# Designing an antibody against a Clostridium phage head closure protein

This site on a phage head closure protein from Clostridium sp. poses a problem of mixed chemistry. Positively charged lysines and arginines lie among hydrophobic and acidic residues, so a binder must accommodate charges while covering nonpolar surface. All structures and binding outcomes here come from computation, and none has been measured.

Target sequence, possibly a single domain: MSISSSIINVGELKQLLELQRMEVTTDSSGFMEEELVTFAKCRCKVEFDDRLMREVFKDDGIDTTIVRIFTIRYVPNVTIKDRILFKGNVYEIYGFNNINEENRFLKIWARAIEQ

Starting antibody Fv: VH: QVQLQQWGAGLLKPSETLSLTCAVYGGSVSDDIWSWIRQPPGKGLEWIGEIDELRDPNYNPSLKSRVTISVDTSKNQFSLKLSSVTAADTAVYYCARVGFPQNPPSFENWGQGTLVTVSS VL: DVVMTQSPLSLPVTPGEPASISCRSSQSVMDIDGDLELDWYLQKPGQSPQLLIYLASKRASGVPDRFSGSGSGTDFTLKISRVEAEDVGVYYCMQNKDDPDTFGQGTKVEIK

A model of the two together, with the target as the first chain:
Amino acid sequence: MSISSSIINVGELKQLLELQRMEVTTDSSGFMEEELVTFAKCRCKVEFDDRLMREVFKDDGIDTTIVRIFTIRYVPNVTIKDRILFKGNVYEIYGFNNINEENRFLKIWARAIEQ
Amino acid sequence: QVQLQQWGAGLLKPSETLSLTCAVYGGSVSDDIWSWIRQPPGKGLEWIGEIDELRDPNYNPSLKSRVTISVDTSKNQFSLKLSSVTAADTAVYYCARVGFPQNPPSFENWGQGTLVTVSS
Amino acid sequence: DVVMTQSPLSLPVTPGEPASISCRSSQSVMDIDGDLELDWYLQKPGQSPQLLIYLASKRASGVPDRFSGSGSGTDFTLKISRVEAEDVGVYYCMQNKDDPDTFGQGTKVEIK
């Protein structure tokens, strides 16, 4: 994998996403429920994952799964169980990287969850 | 519904520091992205900058060297400081909330505005 | 910076008649998904700006359907099908595709 040595420019983080986490809540009747709750709203840069595009064309198949690369300012304690809400679509995270281990930027690989 | 109330000194001398505060009601300052926008008299709007939930500001390059935006979570407020003001900084200053994701990434909620006049 | 140019800068109107405001951007405001990152705001006299149109063509909550937005590439239009007295104020376009966010100069709509 070729890793870009480019410095992330904050001005490139123009789009908006929400990070969401499953939390247990109690309704008015006292029943416990699980729901996704937004814990951060972030400016982001969005890219397509070129590796997925090449795999789809190579196999000559139609893949309706949308894979995105999101770059955000660092958010602590993000896990692959968290979700991204972007432009009304929920994405599951399948990888992320704290760029240069500096706690400044987080790069997230995510794919849309089909309804 | 989120509502914003803003205040600060409205009359400054050149070289002083502009300081404005925006209080958030019906929501938490930790939960959203917050912006400052200004409007010089008889002119259009200019985006000053914003601060996200992690307190990492992003500033308009034209003002970056003089601008500080900060958050006080204990008071549910965010603030603007603009150093070394001149007459060119005379404007109505607005705080605003950046909406997302159920709404567009736009300025949904605005404070009432504060006129800041810098004497010549 | 992306320069947003509005015309006309002053628009006297007669109630009941249509009105049209143009906005041109110095570069494309289209994002990676083909969405046009362009807003329209109305600032009524003595008030703060309020969002009218986002993504070039979508009405914000509570905005009457006499307001419509359209455009492509770098050219955008806000239309009011039948102007009402409450529609007076200054209209601004804004792009939020490229940093920094930038506004047009404003179009003052007033009753003639």
């Amino acid at each position: 994998m070729s890793i870009s040595s480019s410095i992330i420019n904050v001005g490139e983080l123009k789009q908006l996403l929400e990070l969401q986490r499953m939390e247990v809540t109690t309704d008015s009747s006292g029943f416990m429920e699980e729901e996704l709750v937004t814990f951060a709203k972030c400016r982001c840069k969005v890219e397509f994952d070129d590796r997925l595009m090449r795999e789809v064309f190579k196999d000559d198949g139609i893949d309706t799964t949308i894979v995105r690369i999101f770059t955000i300012r660092y958010v602590p304690n993000v896990t692959i169980k968290d979700r991204i809400l972007f432009k009304g679509n929920v994405y599951e995270i399948y990888g992320f990287n704290n760029i240069n281990e500096e706690n400044r930027f987080l790069k997230i690989w995510a794919r849309a969850i089909e309804q | 519904q989120v509502q914003l109330q803003q205040w600060g000194a409205g009359l400054l001398k050149p070289s002083e520091t502009l300081s404005l505060t925006c209080a958030v009601y019906g929501g938490s300052v930790s939960d959203d992205i917050w912006s400052w926008i200004r409007q010089p008299p008889g002119k259009g709007l200019e985006w000053i900058g914003e601060i996200d939930e992690l307190r990492d500001p992003n500033y308009n390059p034209s003002l970056k060297s003089r601008v500080t935006i900060s958050v006080d979570t204990s008071k549910n407020q965010f603030s603007l400081k603009l150093s070394s003001v001149t007459a060119a900084d005379t404007a109505v200053y607005y705080c605003a909330r950046v909406g997302f994701p159920q709404n567009p990434p736009s300025f949904e909620n605005w404070g009432q505005g504060t006129l800041v006049t810098v004497s010549s | 910076d992306v320069v947003m140019t509005q015309s006309p800068l002053s628009l006297p109107v007669t109630p009941g008649e249509p009105a049209s405001i143009s906005c041109r951007s110095s570069q494309s405001v289209m994002d990676i998904d083909g969405d046009l990152e362009l807003d329209w705001y109305l600032q009524k006299p003595g008030q703060s700006p309020q969002l009218l149109i986002y993504l070039a063509s979508k009405r914000a909550s509570g905005v009457p359907d006499r307001f419509s937005g359209s455009g492509s590439g770098t050219d955008f239009t806000l239309k009011i099908s039948r102007v009402e007295a409450e529609d007076v104020g200054v209209y601004y376009c804004m792009q939020n595709k490229d940093d920094p966010d930038t506004f047009g100069q404003g179009t003052k709509v007033e009753i003639k």

Binder residues carry HC (heavy chain) or LC (light chain), and all other residues belong to the target. Numbering runs sequentially along each chain. Each round is compared with the baseline, the best design so far.

## Round 1

HC I33V + HC V98E + LC E37R + LC D98S likely disfavors complex formation by a wide margin. HC E98 gains a salt bridge to R43, which the old valine only grazed. HC V33 still rests against R43, and LC position 98 stays marginal to K14. However, LC R37 replaces a glutamate at the fringe of Q15 and brings positive charge close to K87. That repulsion may contribute to the loss, and the baseline stays.

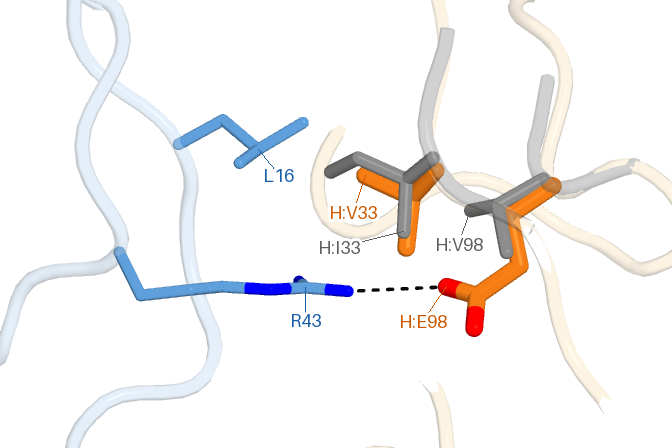
HC I33V + HC V98E near L16 and R43, with the old binder laid onto the new pose; old side chains are gray, new ones orange and target residues blue. Dashes in these pictures mark polar contacts in a single prediction; some don't hold up in repeat predictions, and the text doesn't count them.

## Round 2

Should the binder carry HC D32K + HC D56G + LC D31N + LC E37Y, its predicted affinity falls sharply. No reliable pose emerges, so only the old contacts can guide us. HC D32 pairs with K41, HC D56 with R73, and LC D31 with K87, while LC E37 is peripheral. Removing these acids, and reversing the charge facing K41, plausibly spoils the electrostatic match.

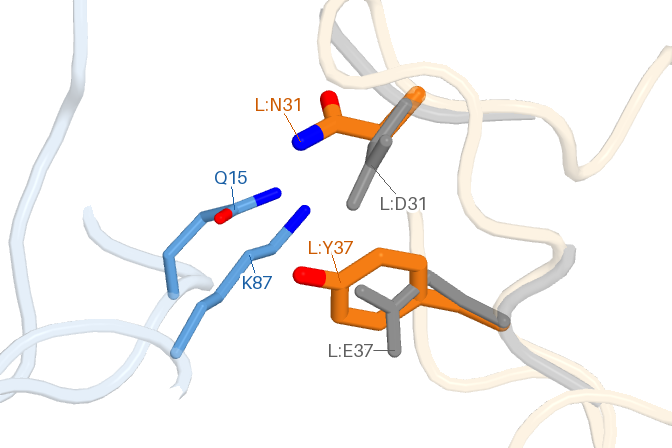
LC D31N + LC E37Y near Q15 and K87, with the variant laid onto the earlier design's pose.

## Round 3

If HC D52V + HC L54Y + HC V98Y + LC K97L goes ahead, the baseline is expected to remain the better binder. HC Y98 covers L16 more fully than the valine did, while the other mutated positions make little or no contact before or after. Elsewhere, HC P105 leaves L16 and HC D32 loses its salt bridge to K41. The larger ring may simply displace useful contacts.

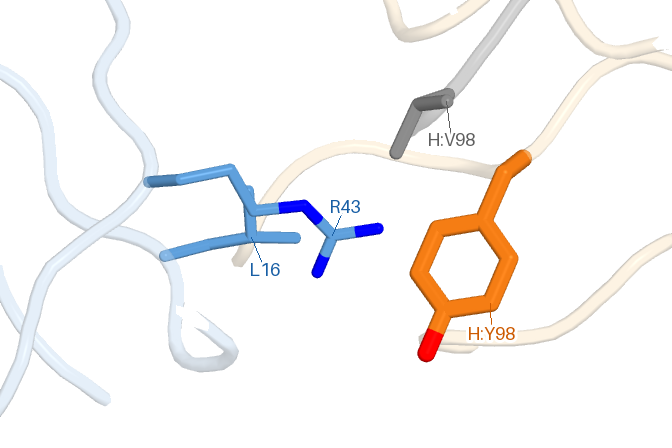
HC V98Y beside L16 and R43.

## Round 4

With HC D31T + HC E53V + LC D33N + LC N96P, the binder is likely looser than the baseline. HC T31 gains packing on F39 and a backbone-to-backbone hydrogen bond with K41, while HC V53 and LC P96 remain peripheral. LC D33, in CDR-L1, forms salt bridges with R68 and K87, but asparagine manages only a hydrogen bond to R68. Amide and carboxylate are similar in shape, so the missing charge is a reasonable suspect.

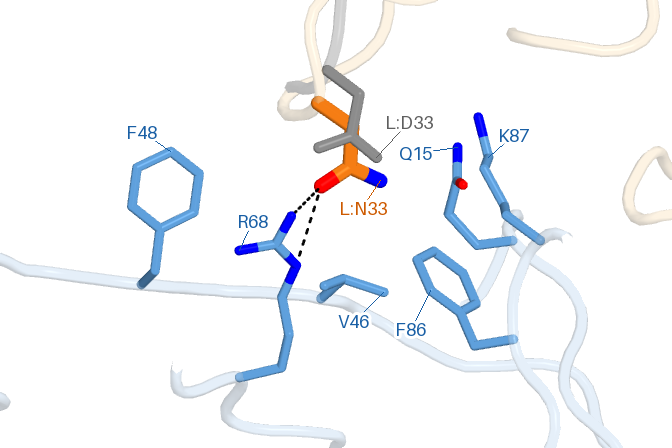
LC D33N among Q15, V46, F48, R68, F86 and K87.

## Round 5

HC D32L + HC E53M + HC G99M + LC D33I likely weighs heavily against complex formation. The model cannot place this variant with confidence. Hydrophobic side chains replace the acids that pair with K41, R68 and K87, and they cannot compensate those charges. Methionines also replace the noncontacting HC E53 and the tiny HC G99 near L16, so the cause cannot be narrowed to one position.

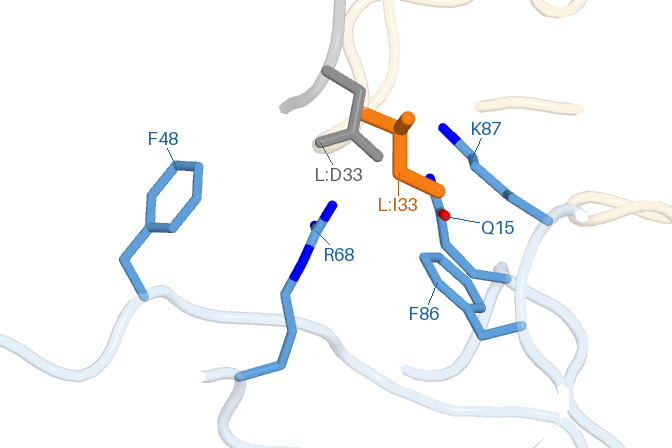
LC D33I near Q15, F48, R68, F86 and K87, with the variant laid onto the earlier design's pose.

## Round 6

Should the binder carry HC D56N + HC P57T, its affinity is predicted to rise. In CDR-H2, HC N56 lies against R73, giving up the aspartate's salt bridge and backbone hydrogen bond. HC T57 retains the proline's backbone hydrogen bond to R73, and HC D31 gains one to K41. Replacing proline may let the loop settle more comfortably, although neither mutation is tested alone. Both enter the baseline.

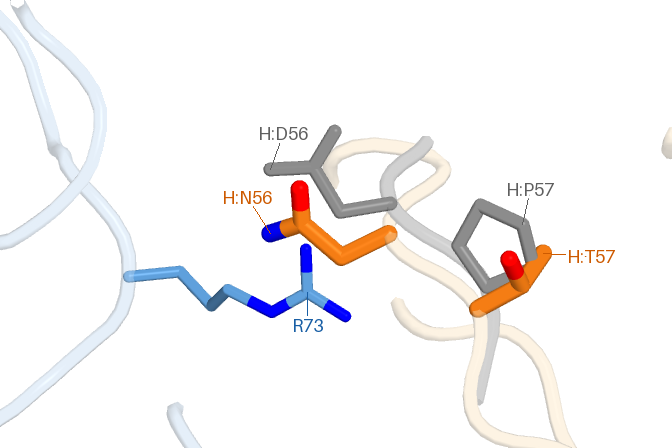
HC D56N + HC P57T beside R73.

## Round 7

If HC E53G + HC V98I + HC N103K + HC P104S goes ahead, the model expects the baseline to be outperformed. In the current baseline, HC E53 touches K41, and HC N103 touches L16 and K87, with hydrogen bonds to the backbones of K41 and L16. Their replacements hold no steady contact. HC I98 only brushes L16 and R43, and HC position 104 remains unengaged. HC P101 in CDR-H3 does gain packing on E18, but the contacts do not readily explain the improvement. All four mutations are carried forward.

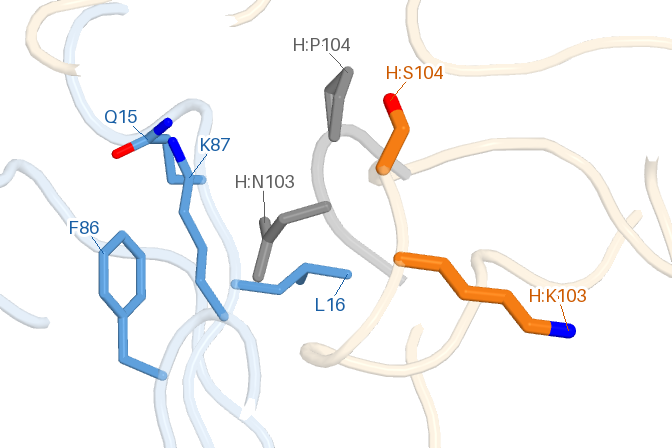
HC N103K + HC P104S near Q15, L16, F86 and K87.

## Round 8

With LC K97D + LC D98K, the binder is likely on par with the baseline. These neighbours in CDR-L3 exchange charges, and both only skim K14 before and after. Net charge is preserved and no salt bridge is at stake, which may explain the indifference. The swap is not kept.

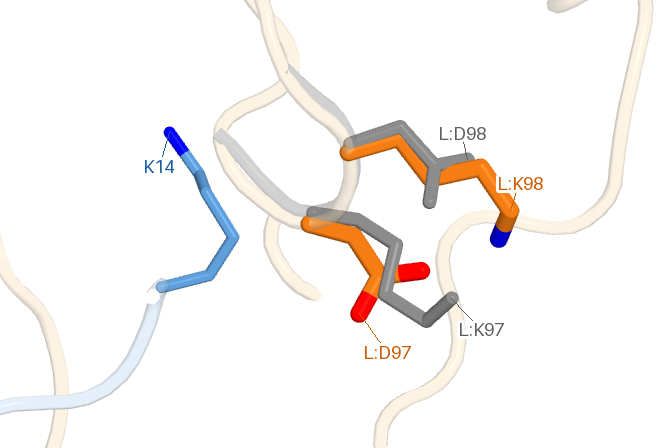
LC K97D + LC D98K near K14.

## Round 9

HC D31S + LC D33T likely disfavors complex formation. HC position 31 remains at the edge of K41. LC T33 fits against F86 and K87 and hydrogen-bonds to K87, but the aspartate's salt bridges to R68 and K87 are gone. Even with LC E37 now pairing with K87, a neutral polar group seems an inadequate substitute here, as in round 4.

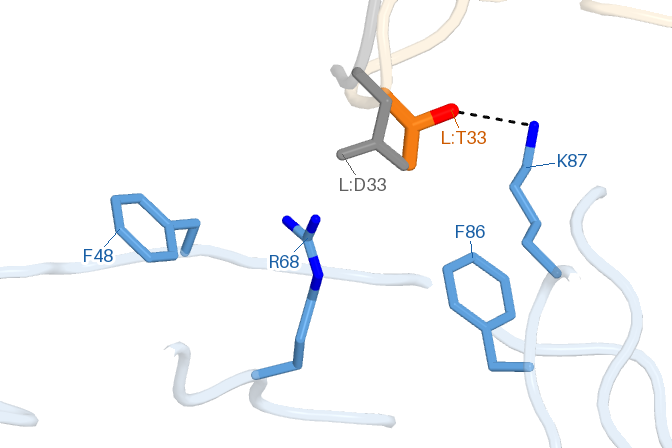
LC D33T among F48, R68, F86 and K87.

## Round 10

Should the binder carry HC P105W + LC K97E, its computed affinity drops. Tryptophan sits on L16 just as proline did, gaining no new partner for its bulk, and LC E97 only grazes K14 and Q15. Meanwhile, HC D32 loses its salt bridge to K41 and HC P101 slips off E18. As in round 3, a large aromatic beside L16 may disturb the surrounding fit.

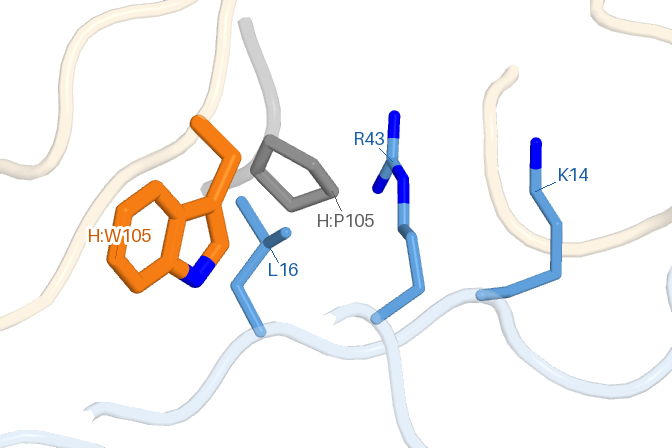
HC P105W near K14, L16 and R43.

## Round 11

If HC D31I + HC T57G + HC P101R + LC I32R goes ahead, the baseline is predicted to keep its lead. HC P101 lies across L16, L17 and E18, whereas arginine finds no stable contact. LC R32 trades the isoleucine's packing on E47 and F48 for a hydrogen bond to the V46 backbone. HC G57 loses the backbone hydrogen bond to R73, while HC I31 gains one to K41. Long, charged side chains appear to be poor replacements for these compact nonpolar contacts.

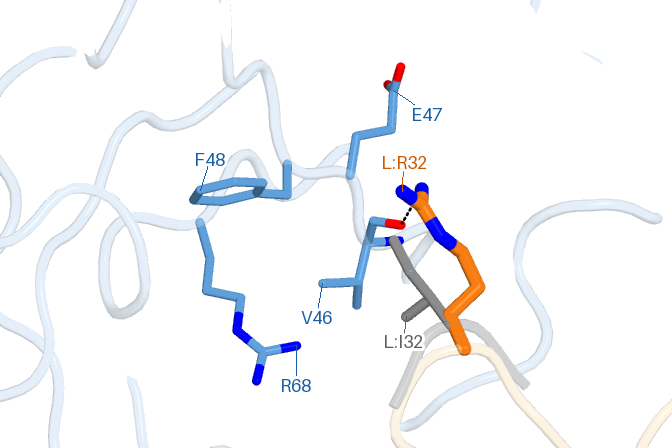
LC I32R near V46, E47, F48 and R68.

## Round 12

With HC I33V + HC N56D + HC T57P + HC S104A, the binder is likely weaker than the baseline. This undoes round 6, restoring the salt bridge from HC D56 to R73 while HC P57 keeps the backbone hydrogen bond. The shorter HC V33 largely withdraws from R43, and HC A104 just reaches L16. Either the reversal or the reduced packing could be responsible; regaining a salt bridge does not ensure a better prediction.

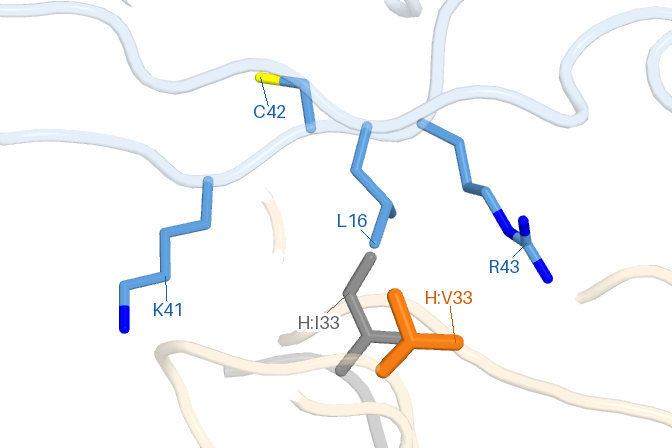
HC I33V near L16, K41, C42 and R43.

## Round 13

HC L54A + HC N56S + LC I32V + LC D33G likely disfavors complex formation strongly. Every side chain shrinks. HC A54 loses the leucine's contact with V75, LC V32 shifts from E47 and F48 to V46, and LC G33 gives up the salt bridges to R68 and K87. HC S56 still engages R73, but HC T57 no longer hydrogen-bonds to it. Losing packing and charge pairing together may explain the size of the drop.

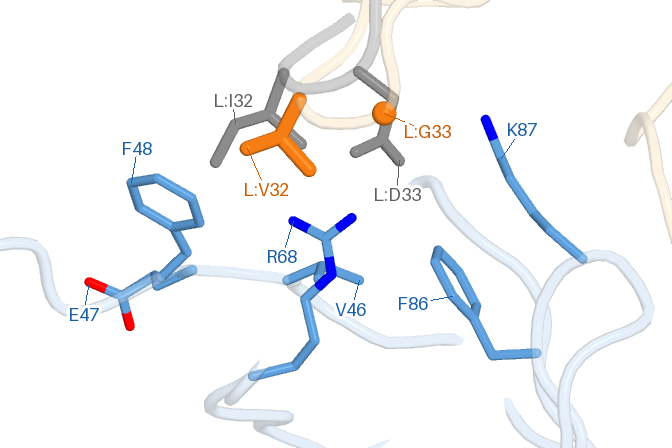
LC I32V + LC D33G near V46, E47, F48, R68, F86 and K87.

## Round 14

Should the binder carry HC D32N + HC L54I, its affinity is expected to fall. HC N32 only grazes K41, where aspartate formed a salt bridge. Isoleucine branches closer to the backbone than leucine, and HC I54 merely brushes Y74 and V75 instead of resting on V75. Both mutations look conservative, yet each weakens a contact, and either could account for the result.

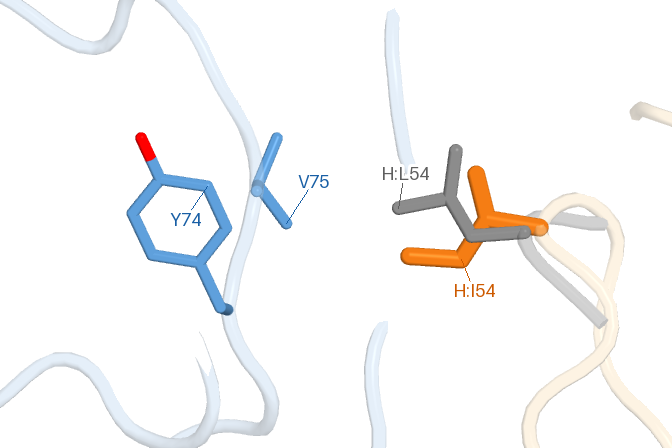
HC L54I near Y74 and V75.

## What this target wants from a binder

The best design comes from round 7 and carries HC E53G + HC D56N + HC P57T + HC V98I + HC N103K + HC P104S, with the light chain unchanged. Its interface is modelled with confidence, and it is predicted to bind better than the start.

Final sequence: VH: QVQLQQWGAGLLKPSETLSLTCAVYGGSVSDDIWSWIRQPPGKGLEWIGEIDGLRNTNYNPSLKSRVTISVDTSKNQFSLKLSSVTAADTAVYYCARIGFPQKSPSFENWGQGTLVTVSS VL: DVVMTQSPLSLPVTPGEPASISCRSSQSVMDIDGDLELDWYLQKPGQSPQLLIYLASKRASGVPDRFSGSGSGTDFTLKISRVEAEDVGVYYCMQNKDDPDTFGQGTKVEIK

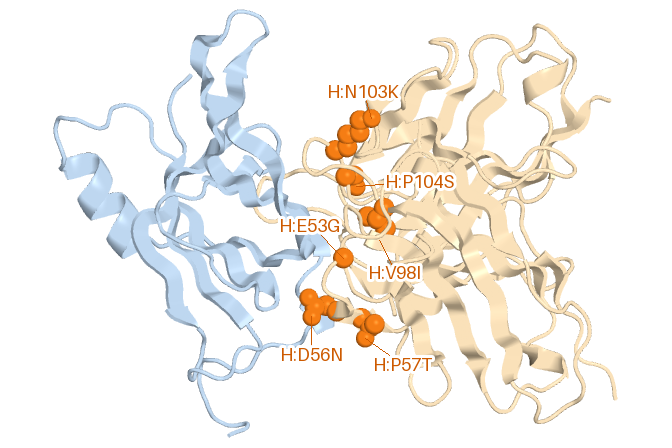
The whole final complex, with the target pale blue, the binder pale orange and side chains that differ from the start as orange spheres.

The predictions favor aspartate at LC 33, facing R68 and K87, and at HC 32, facing K41. Every variant replacing either fares worse, though always alongside other mutations. LC D31 and LC D35 also pair with K87, HC E50 with R43, and LC D101 with K14; of these, only LC D31 is ever mutated. At R73, the preferred arrangement is neutral, with HC N56 packing and HC T57 providing a backbone hydrogen bond.

Around these polar contacts, the predictions favor well-fitted nonpolar side chains: HC I33 on R43, HC L54 on V75, LC I32 on E47 and F48, and HC F100, HC P101 and HC P105 along the strand from L16 to E18. They argue against shrinking the aliphatic residues, putting arginine at HC 101 or LC 32, crowding L16 with aromatics at HC 98 or HC 105, and placing positive charge at LC 37 beside K87.